The target is a heterokaryon incompatibility domain-containing protein from Pisolithus.

Target sequence: MKLLNVEAVLDQDKGITHARPEIITELDDQTTRYAILSHRWGAEVSYEEMIGLMKMEEHEREEIRQRQGYRKIIKSCEQAMKDGYKWLWNDTCCIDKRSSSELSEAINSIFRWYRNAQVCYTYLHDLDRPTLPPR

Starting nanobody, numbered sequentially along its chain: EVQLQASGGGLVQAGGSLRLSCAASRSLRSILISGWYRQAPGKQRELVASILSTGMIYYPDSVKGRFAISRDNAENTVYLQMNSLKPEDTAVYYCNTLASSRKDFWGQGTQVTVSS

Computed backbone of the complex, before any changes:
Amino acid sequence: MKLLNVEAVLDQDKGITHARPEIITELDDQTTRYAILSHRWGAEVSYEEMIGLMKMEEHEREEIRQRQGYRKIIKSCEQAMKDGYKWLWNDTCCIDKRSSSELSEAINSIFRWYRNAQVCYTYLHDLDRPTLPPR
Amino acid sequence: EVQLQASGGGLVQAGGSLRLSCAASRSLRSILISGWYRQAPGKQRELVASILSTGMIYYPDSVKGRFAISRDNAENTVYLQMNSLKPEDTAVYYCNTLASSRKDFWGQGTQVTVSS
Repeated sequence: MKLLNVEAVLDQDKGITHARPEIITELDDQTTRYAILSHRWGAEVSYEEMIGLMKMEEHEREEIRQRQGYRKIIKSCEQAMKDGYKWLWNDTCCIDKRSSSELSEAINSIFRWYRNAQVCYTYLHDLDRPTLPPR
Repeated sequence: EVQLQASGGGLVQAGGSLRLSCAASRSLRSILISGWYRQAPGKQRELVASILSTGMIYYPDSVKGRFAISRDNAENTVYLQMNSLKPEDTAVYYCNTLASSRKDFWGQGTQVTVSS
């Protein structure tokens, strides 16, 4: 499964550029501790948009960064860091939906990915803080 | 002690429709994901529909455009509307719900048989 590197995402959002850290990494859901963001925002951020963000023109990048979906990814990364998680999953930006093989894998694996997550951040009302499920 | 009751299966002609229901014995406090699986004899269980707490819905290509999953939280029920049924849709259908307590709940299977 593809996972967001929480620290890399937050550093990128602050304009801090690390030469090496990928913001998305392929990892094994059975051996990796990760959080899941389970919330749907009106303006979401796709896989392509997330990986291409720093290569966009400034006005394009700022348009994406103002989306509610982007802001909730950032808030969830901040929460994950506070909770001690290095990795975050989100269905909109962690699945390349243009890849038929990757989408098929996600469909067949999505229950397992939710089951193996250490925590799920669920936002009930577009709130400023997540509602955490019992562990 | 939550129980899922799956119902609505039966025998139907090819091209016909069925609506499966999966009722929880009581309200689930938090739901992460609900879905329907099917298993034909000698085959592996496969997911045919899922609905996330976000409202996002996923279908494999084999059923996309023919099946529709929905959830009614007031009735504690998940539905699978199956249209344009084919003989290859013949299987036992199981509902599954993953709650925020990291507990899986499974319904008993309901048989769907599609004759040509």

All structures and outcomes here come from comparing computed models, and none is measured.

How would M56L with Y58L change the nanobody's interaction with the target?

Result: It is predicted to strengthen it, and this variant becomes the current lead. In CDR2, position 56 trades target R40 for D91 and K97, while position 58 keeps target I107 and trades I110 for A106. Leucine plausibly suits that nonpolar helical surface, but neither mutation can be credited alone.

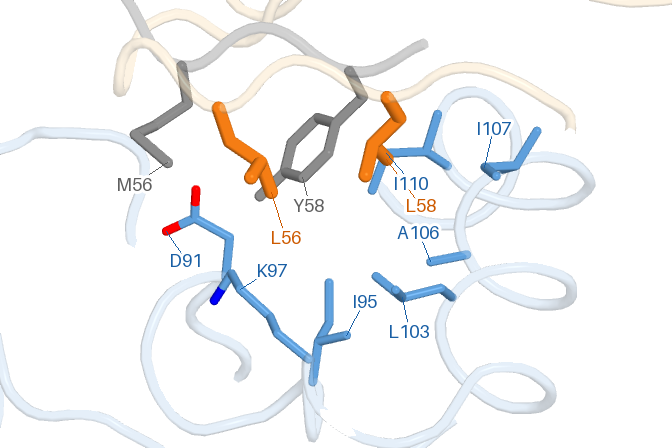
M56L and Y58L near target D91, K97, A106 and I107, with old side chains gray, new ones orange and target residues blue. Throughout, dashed lines are the polar contacts of just the one model drawn; the description keeps to bonds found in a majority of the models.

Is binding to the target enhanced by I33V with S100L?

Result: No, predicted binding is essentially unaltered, so the lead stays. In CDR1, the shorter V33 keeps target F111 but loses I110. In CDR3, position 100 shifts from target P133 to C120 and T131. The effects may be small or may cancel.

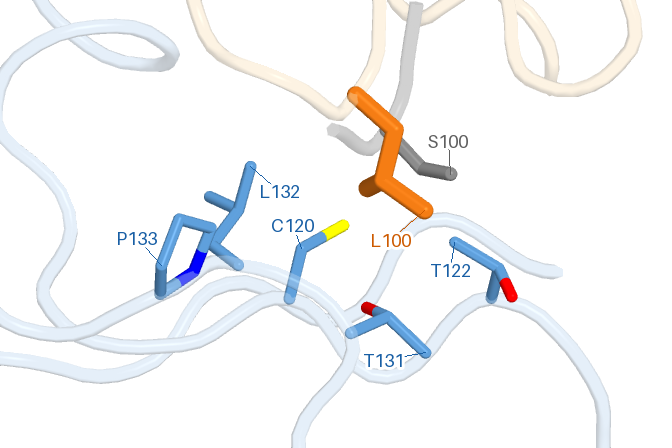
S100L beside target C120, T131 and P133.

Does the variant with L56I and L58R bind less or more avidly than the current lead?

Result: Far less avidly, by prediction, and it is dropped. The lead's L56 meets target D91 and K97, and its L58 meets target A106 and I107, but the variant cannot be placed reliably. A charged arginine may suit that nonpolar patch poorly, though isoleucine's branching could also matter.

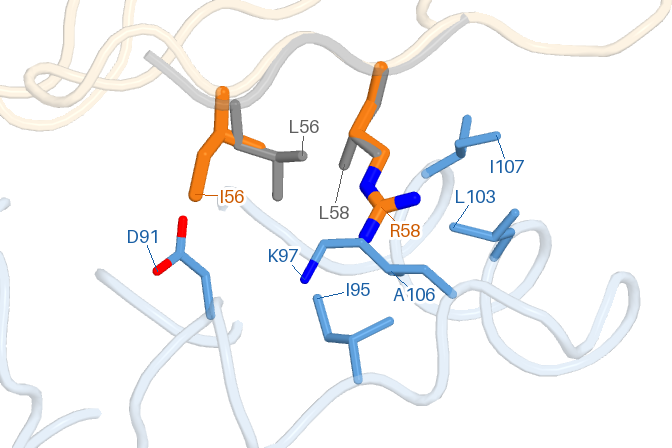
L56I and L58R overlaid on the earlier design's pose, near target D91, K97, A106 and I107.

After I33L and T54R, does the binder attach better than before?

Result: No, it is predicted to attach less well, and the pair is set aside. Binder L33 adds target Y114 to I110 and F111. In CDR2, T54 lies against target R40 and hydrogen-bonds to D91, whereas R54 rests only on target H39. Losing the threonine hydroxyl is a plausible cost.

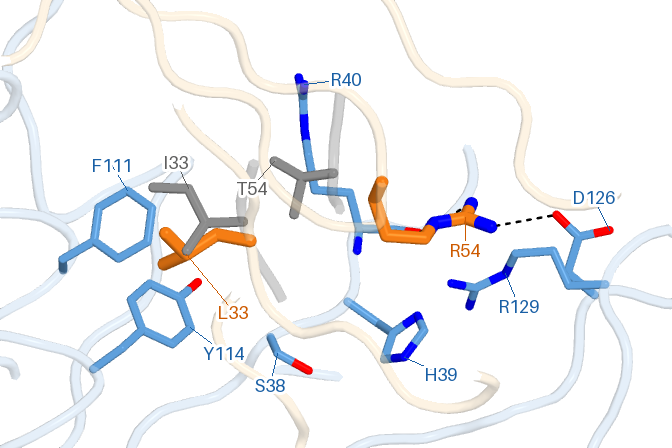
I33L and T54R among target H39, R40, F111 and Y114.

Can S53L be made without losing binding?

Result: Yes, binding is expected to improve, and S53L joins the lead. This CDR2 residue gives up a hydrogen bond to target S38 and only brushes S38 and R40. Its binder neighbor T54, however, gains contact with target S38 and W41, including a backbone-to-backbone hydrogen bond with W41, so the benefit may be indirect.

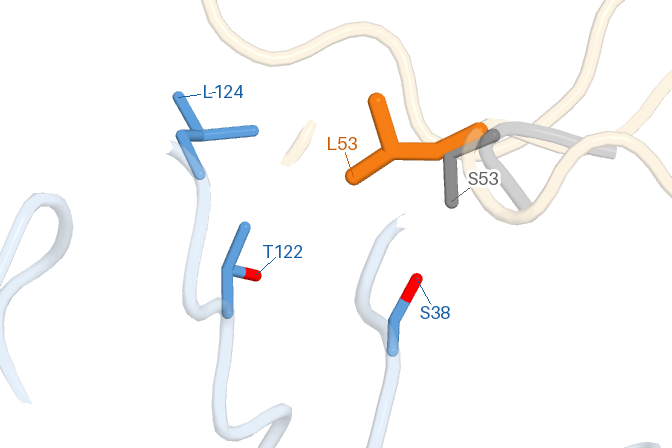
S53L near target S38, T122 and L124.

How would L98W change the interaction?

Result: It is predicted to weaken it greatly, so L98 stays. This CDR3 leucine sits against target F111 and Y114. Tryptophan keeps both and reaches target R115, so lost contacts do not explain the drop. Its bulk may fit this helical surface badly.

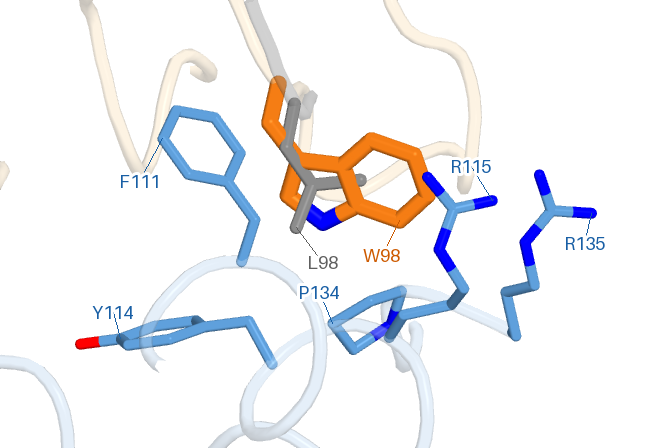
L98W against target F111, Y114 and R115.

Is binding enhanced by S100A?

Result: No, modelled binding is essentially unaltered, and the lead keeps S100. The serine only grazes target L132, and alanine has no lasting partner, although binder R102 gains contact with target R115. Position 100 appears to contribute little.

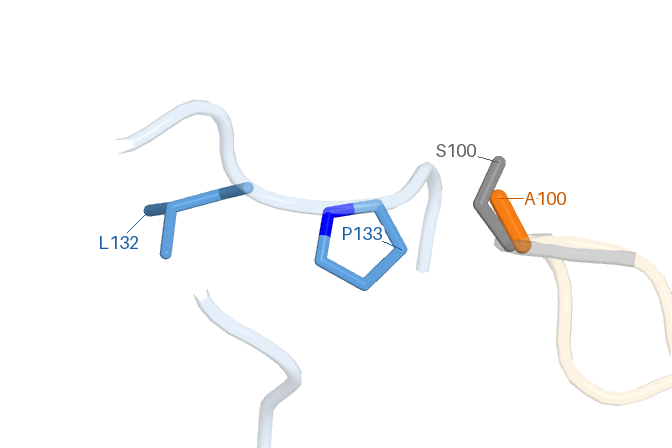
S100A near target L132 and P133.

Does the variant with G35S and Y59Q bind less or more avidly than the current lead?

Result: Less avidly, as computed, and it is not kept. Before and after, position 35 in CDR1 skims target F111 and position 59 in CDR2 skims target I107. The losses lie elsewhere: framework Y37 leaves target F111, framework L47 leaves target I107, and binder T54 loses its backbone bond to target W41. This suggests a shift in how the nanobody sits.

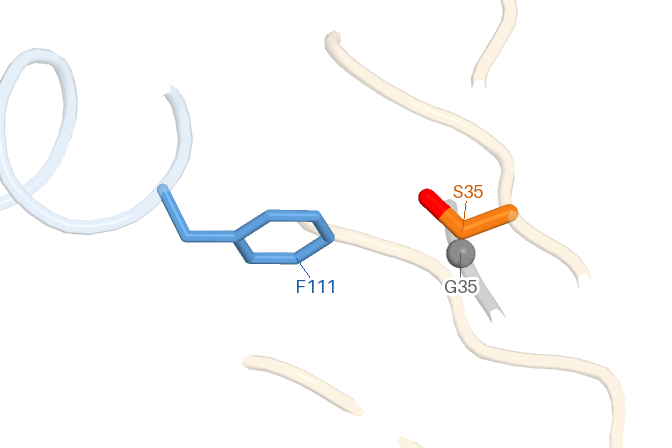
G35S beside target F111.

After G35W and Y59L, does the binder attach better?

Result: No, predicted attachment is much poorer, and the lead stands. Binder W35 presses on target F111, which glycine only skimmed, while position 59 still just grazes target I107. Binder Y37 loses target F111, and binder T54 loses its packing and backbone bond with target W41. Tryptophan may crowd out its neighbor Y37, though Y59L could share the blame.

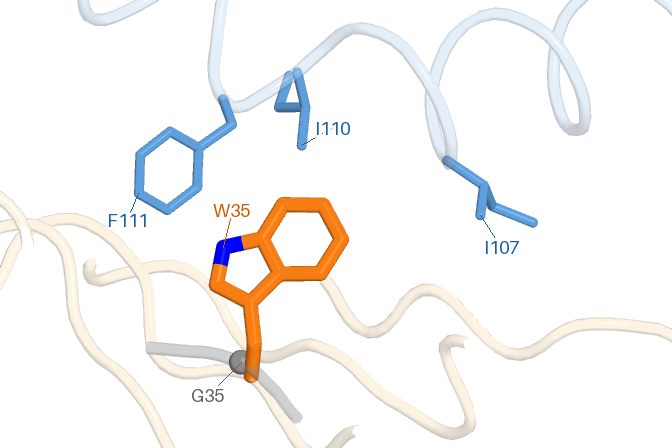
G35W near target I107, I110 and F111.

Can S50D and L98Y be made without losing binding?

Result: No, binding is expected to drop sharply, and both are discarded. In the lead, S50 in CDR2 lightly touches target I110 and F111, and L98 rests on target F111 and Y114. The variant has no dependable modelled placement. A charge beside nonpolar residues and another large ring at 98 are both possible causes.

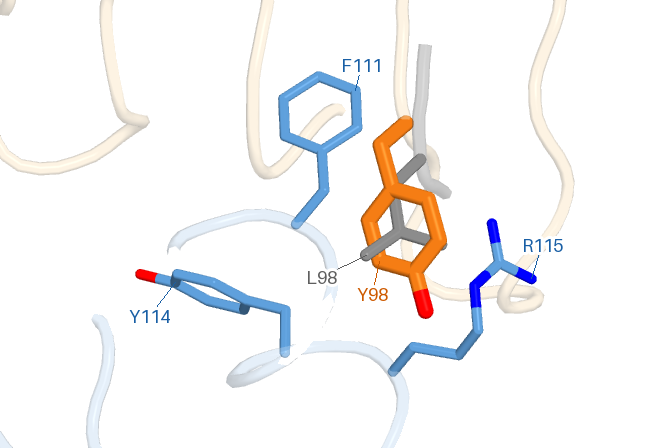
L98Y with target F111, Y114 and R115.

How would S30G with L56K change the interaction?

Result: It is predicted to weaken it greatly, leaving the lead unchanged. Position 30 in CDR1 has no stable target contact either way. Binder K56 keeps target D91, loses W41 and comes close to K97, where the positive charges probably repel. Binder T54 also loses target W41, and binder I33 loses target Y114.

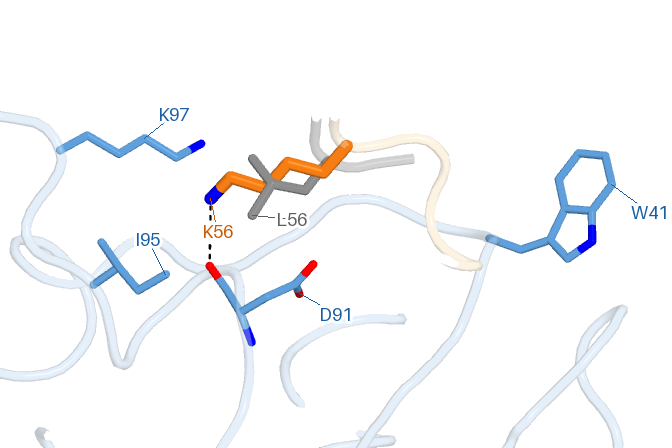
L56K among target W41, D91 and K97.

Is binding enhanced by I33P with T54S?

Result: No, computed binding is greatly diminished, and neither is kept. Binder P33 retains target F111 and Y114 but loses I110. Binder S54 still hydrogen-bonds to target D91, but its backbone bond moves from target W41 to H39, and threonine's packing disappears. Binder Y37 and L56 lose target F111 and W41, respectively. Proline may distort CDR1 while serine fills less space.

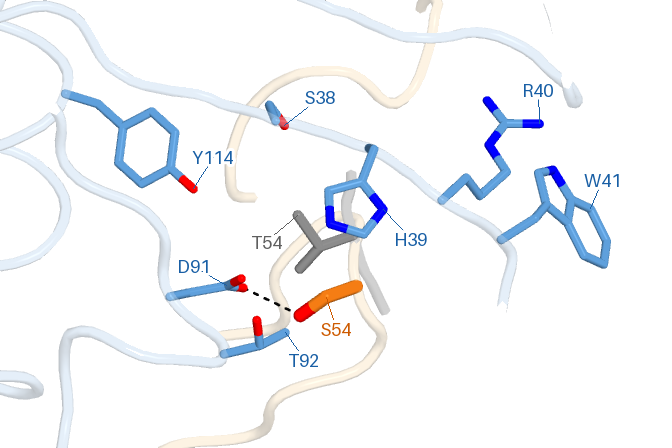
T54S near target S38, H39, W41 and D91.

Does the variant with I33L and L53R bind less or more avidly than the current lead?

Result: More avidly, by prediction, and it becomes the lead. Binder L33 touches target I110, F111 and Y114, as isoleucine did. Where L53 only brushed the target, R53 lies along target S38 and T122. Binder T54 gains target R40, while both T54 and L56 lose target W41, which therefore seems dispensable. Arginine's reach may help, but its effect is not isolated.

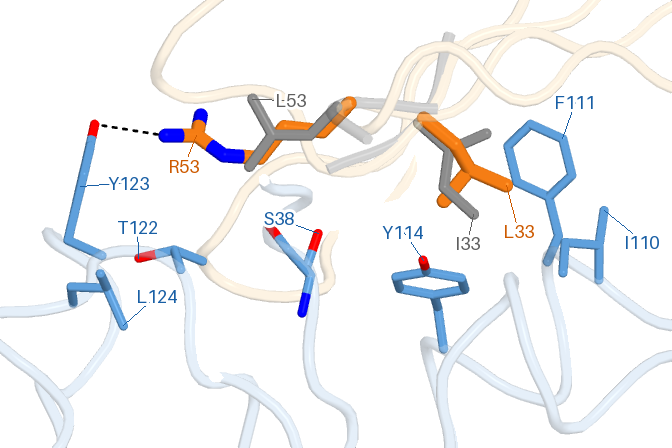
I33L and L53R among target S38, I110, F111, Y114 and T122.

After R29D, does the binder attach better?

Result: No, predicted attachment is about as before, and R29 stays. Neither residue at this CDR1 position holds a consistent target contact, which probably explains why reversing the charge matters so little.

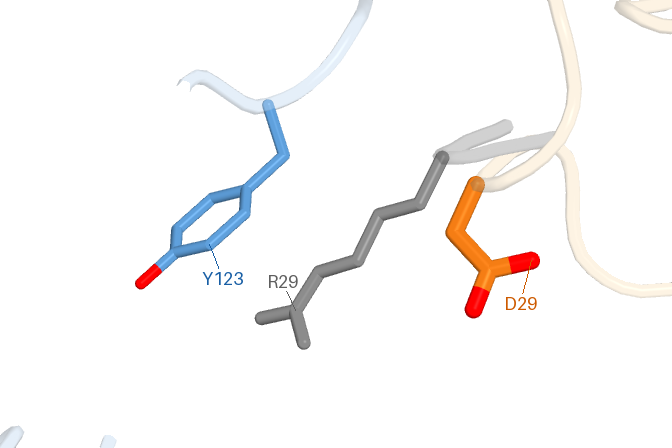
R29D shown with target Y123.

Can T54S alone be made without losing binding?

Result: No, binding is expected to drop, so T54 stays. Serine preserves the hydrogen bond to target D91 but loses the packing against S38, H39, R40 and D91, even as binder R53 picks up target R40. Threonine's extra methyl group therefore seems to matter.

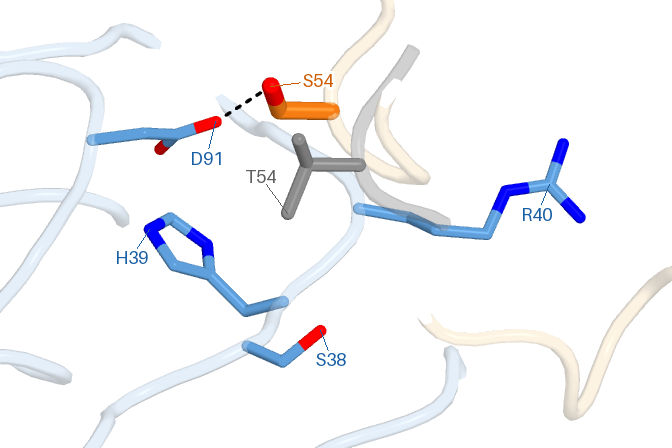
T54S beside target S38, H39, R40 and D91.

How would S34L change the interaction?

Result: It is predicted to weaken it, and S34 is retained. Either residue at this CDR1 position only grazes target F111. Binder R102 gains target C120, while binder T54 loses target R40. These contacts do not clearly explain the decline.

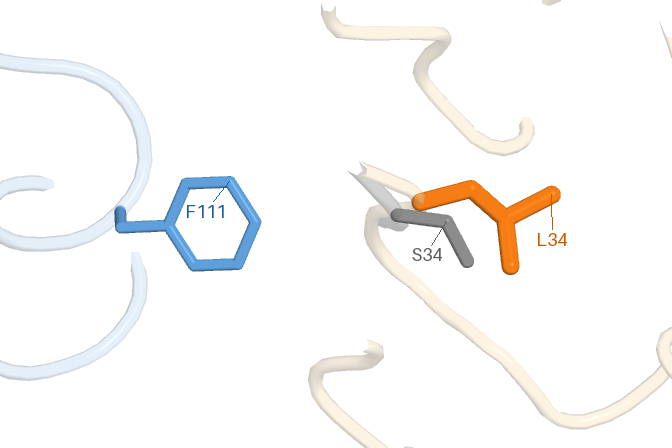
S34L next to target F111.

The best design carries I33L, S53R, M56L and Y58L. Its interface is modelled with confidence, and its predicted binding is far better than the starting nanobody's.

Final sequence: EVQLQASGGGLVQAGGSLRLSCAASRSLRSILLSGWYRQAPGKQRELVASILRTGLILYPDSVKGRFAISRDNAENTVYLQMNSLKPEDTAVYYCNTLASSRKDFWGQGTQVTVSS

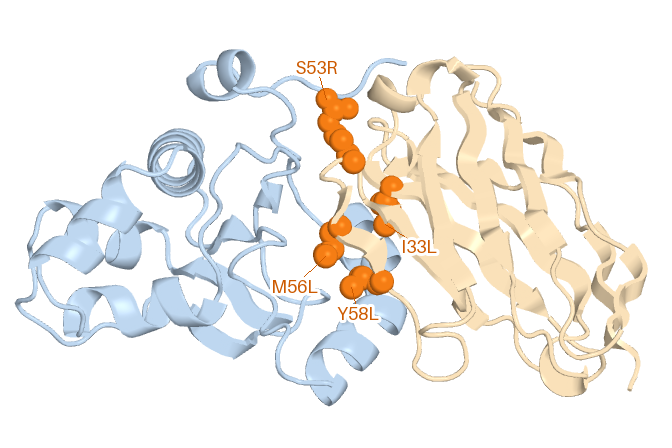
The final complex, with the target pale blue, the binder pale orange and the side chains changed from the start as orange spheres.

The predictions favor a binder that covers the target's helical A106, I107, I110, F111 and Y114 with largely nonpolar side chains: leucines at 32, 33, 47, 52, 58 and 98, supported by Y37, P60 and N96. Against the target's loops, they favor threonine at 54, which both packs and hydrogen-bonds to target D91, leucine at 56, and a longer side chain than serine at 53, with arginine in the best design. Binder R102 adds a hydrogen bond to the backbone of target Q118, and binder D104 forms a salt bridge with target R115.

The predictions argue directly against tryptophan at binder position 98, serine at 54 and leucine at 34. Paired mutations also cast doubt on positive charge at 54, 56 or 58, proline at 33, aspartate at 50, tyrosine at 98, and replacing G35 and Y59. The changes tried at 29 and 100 offer little.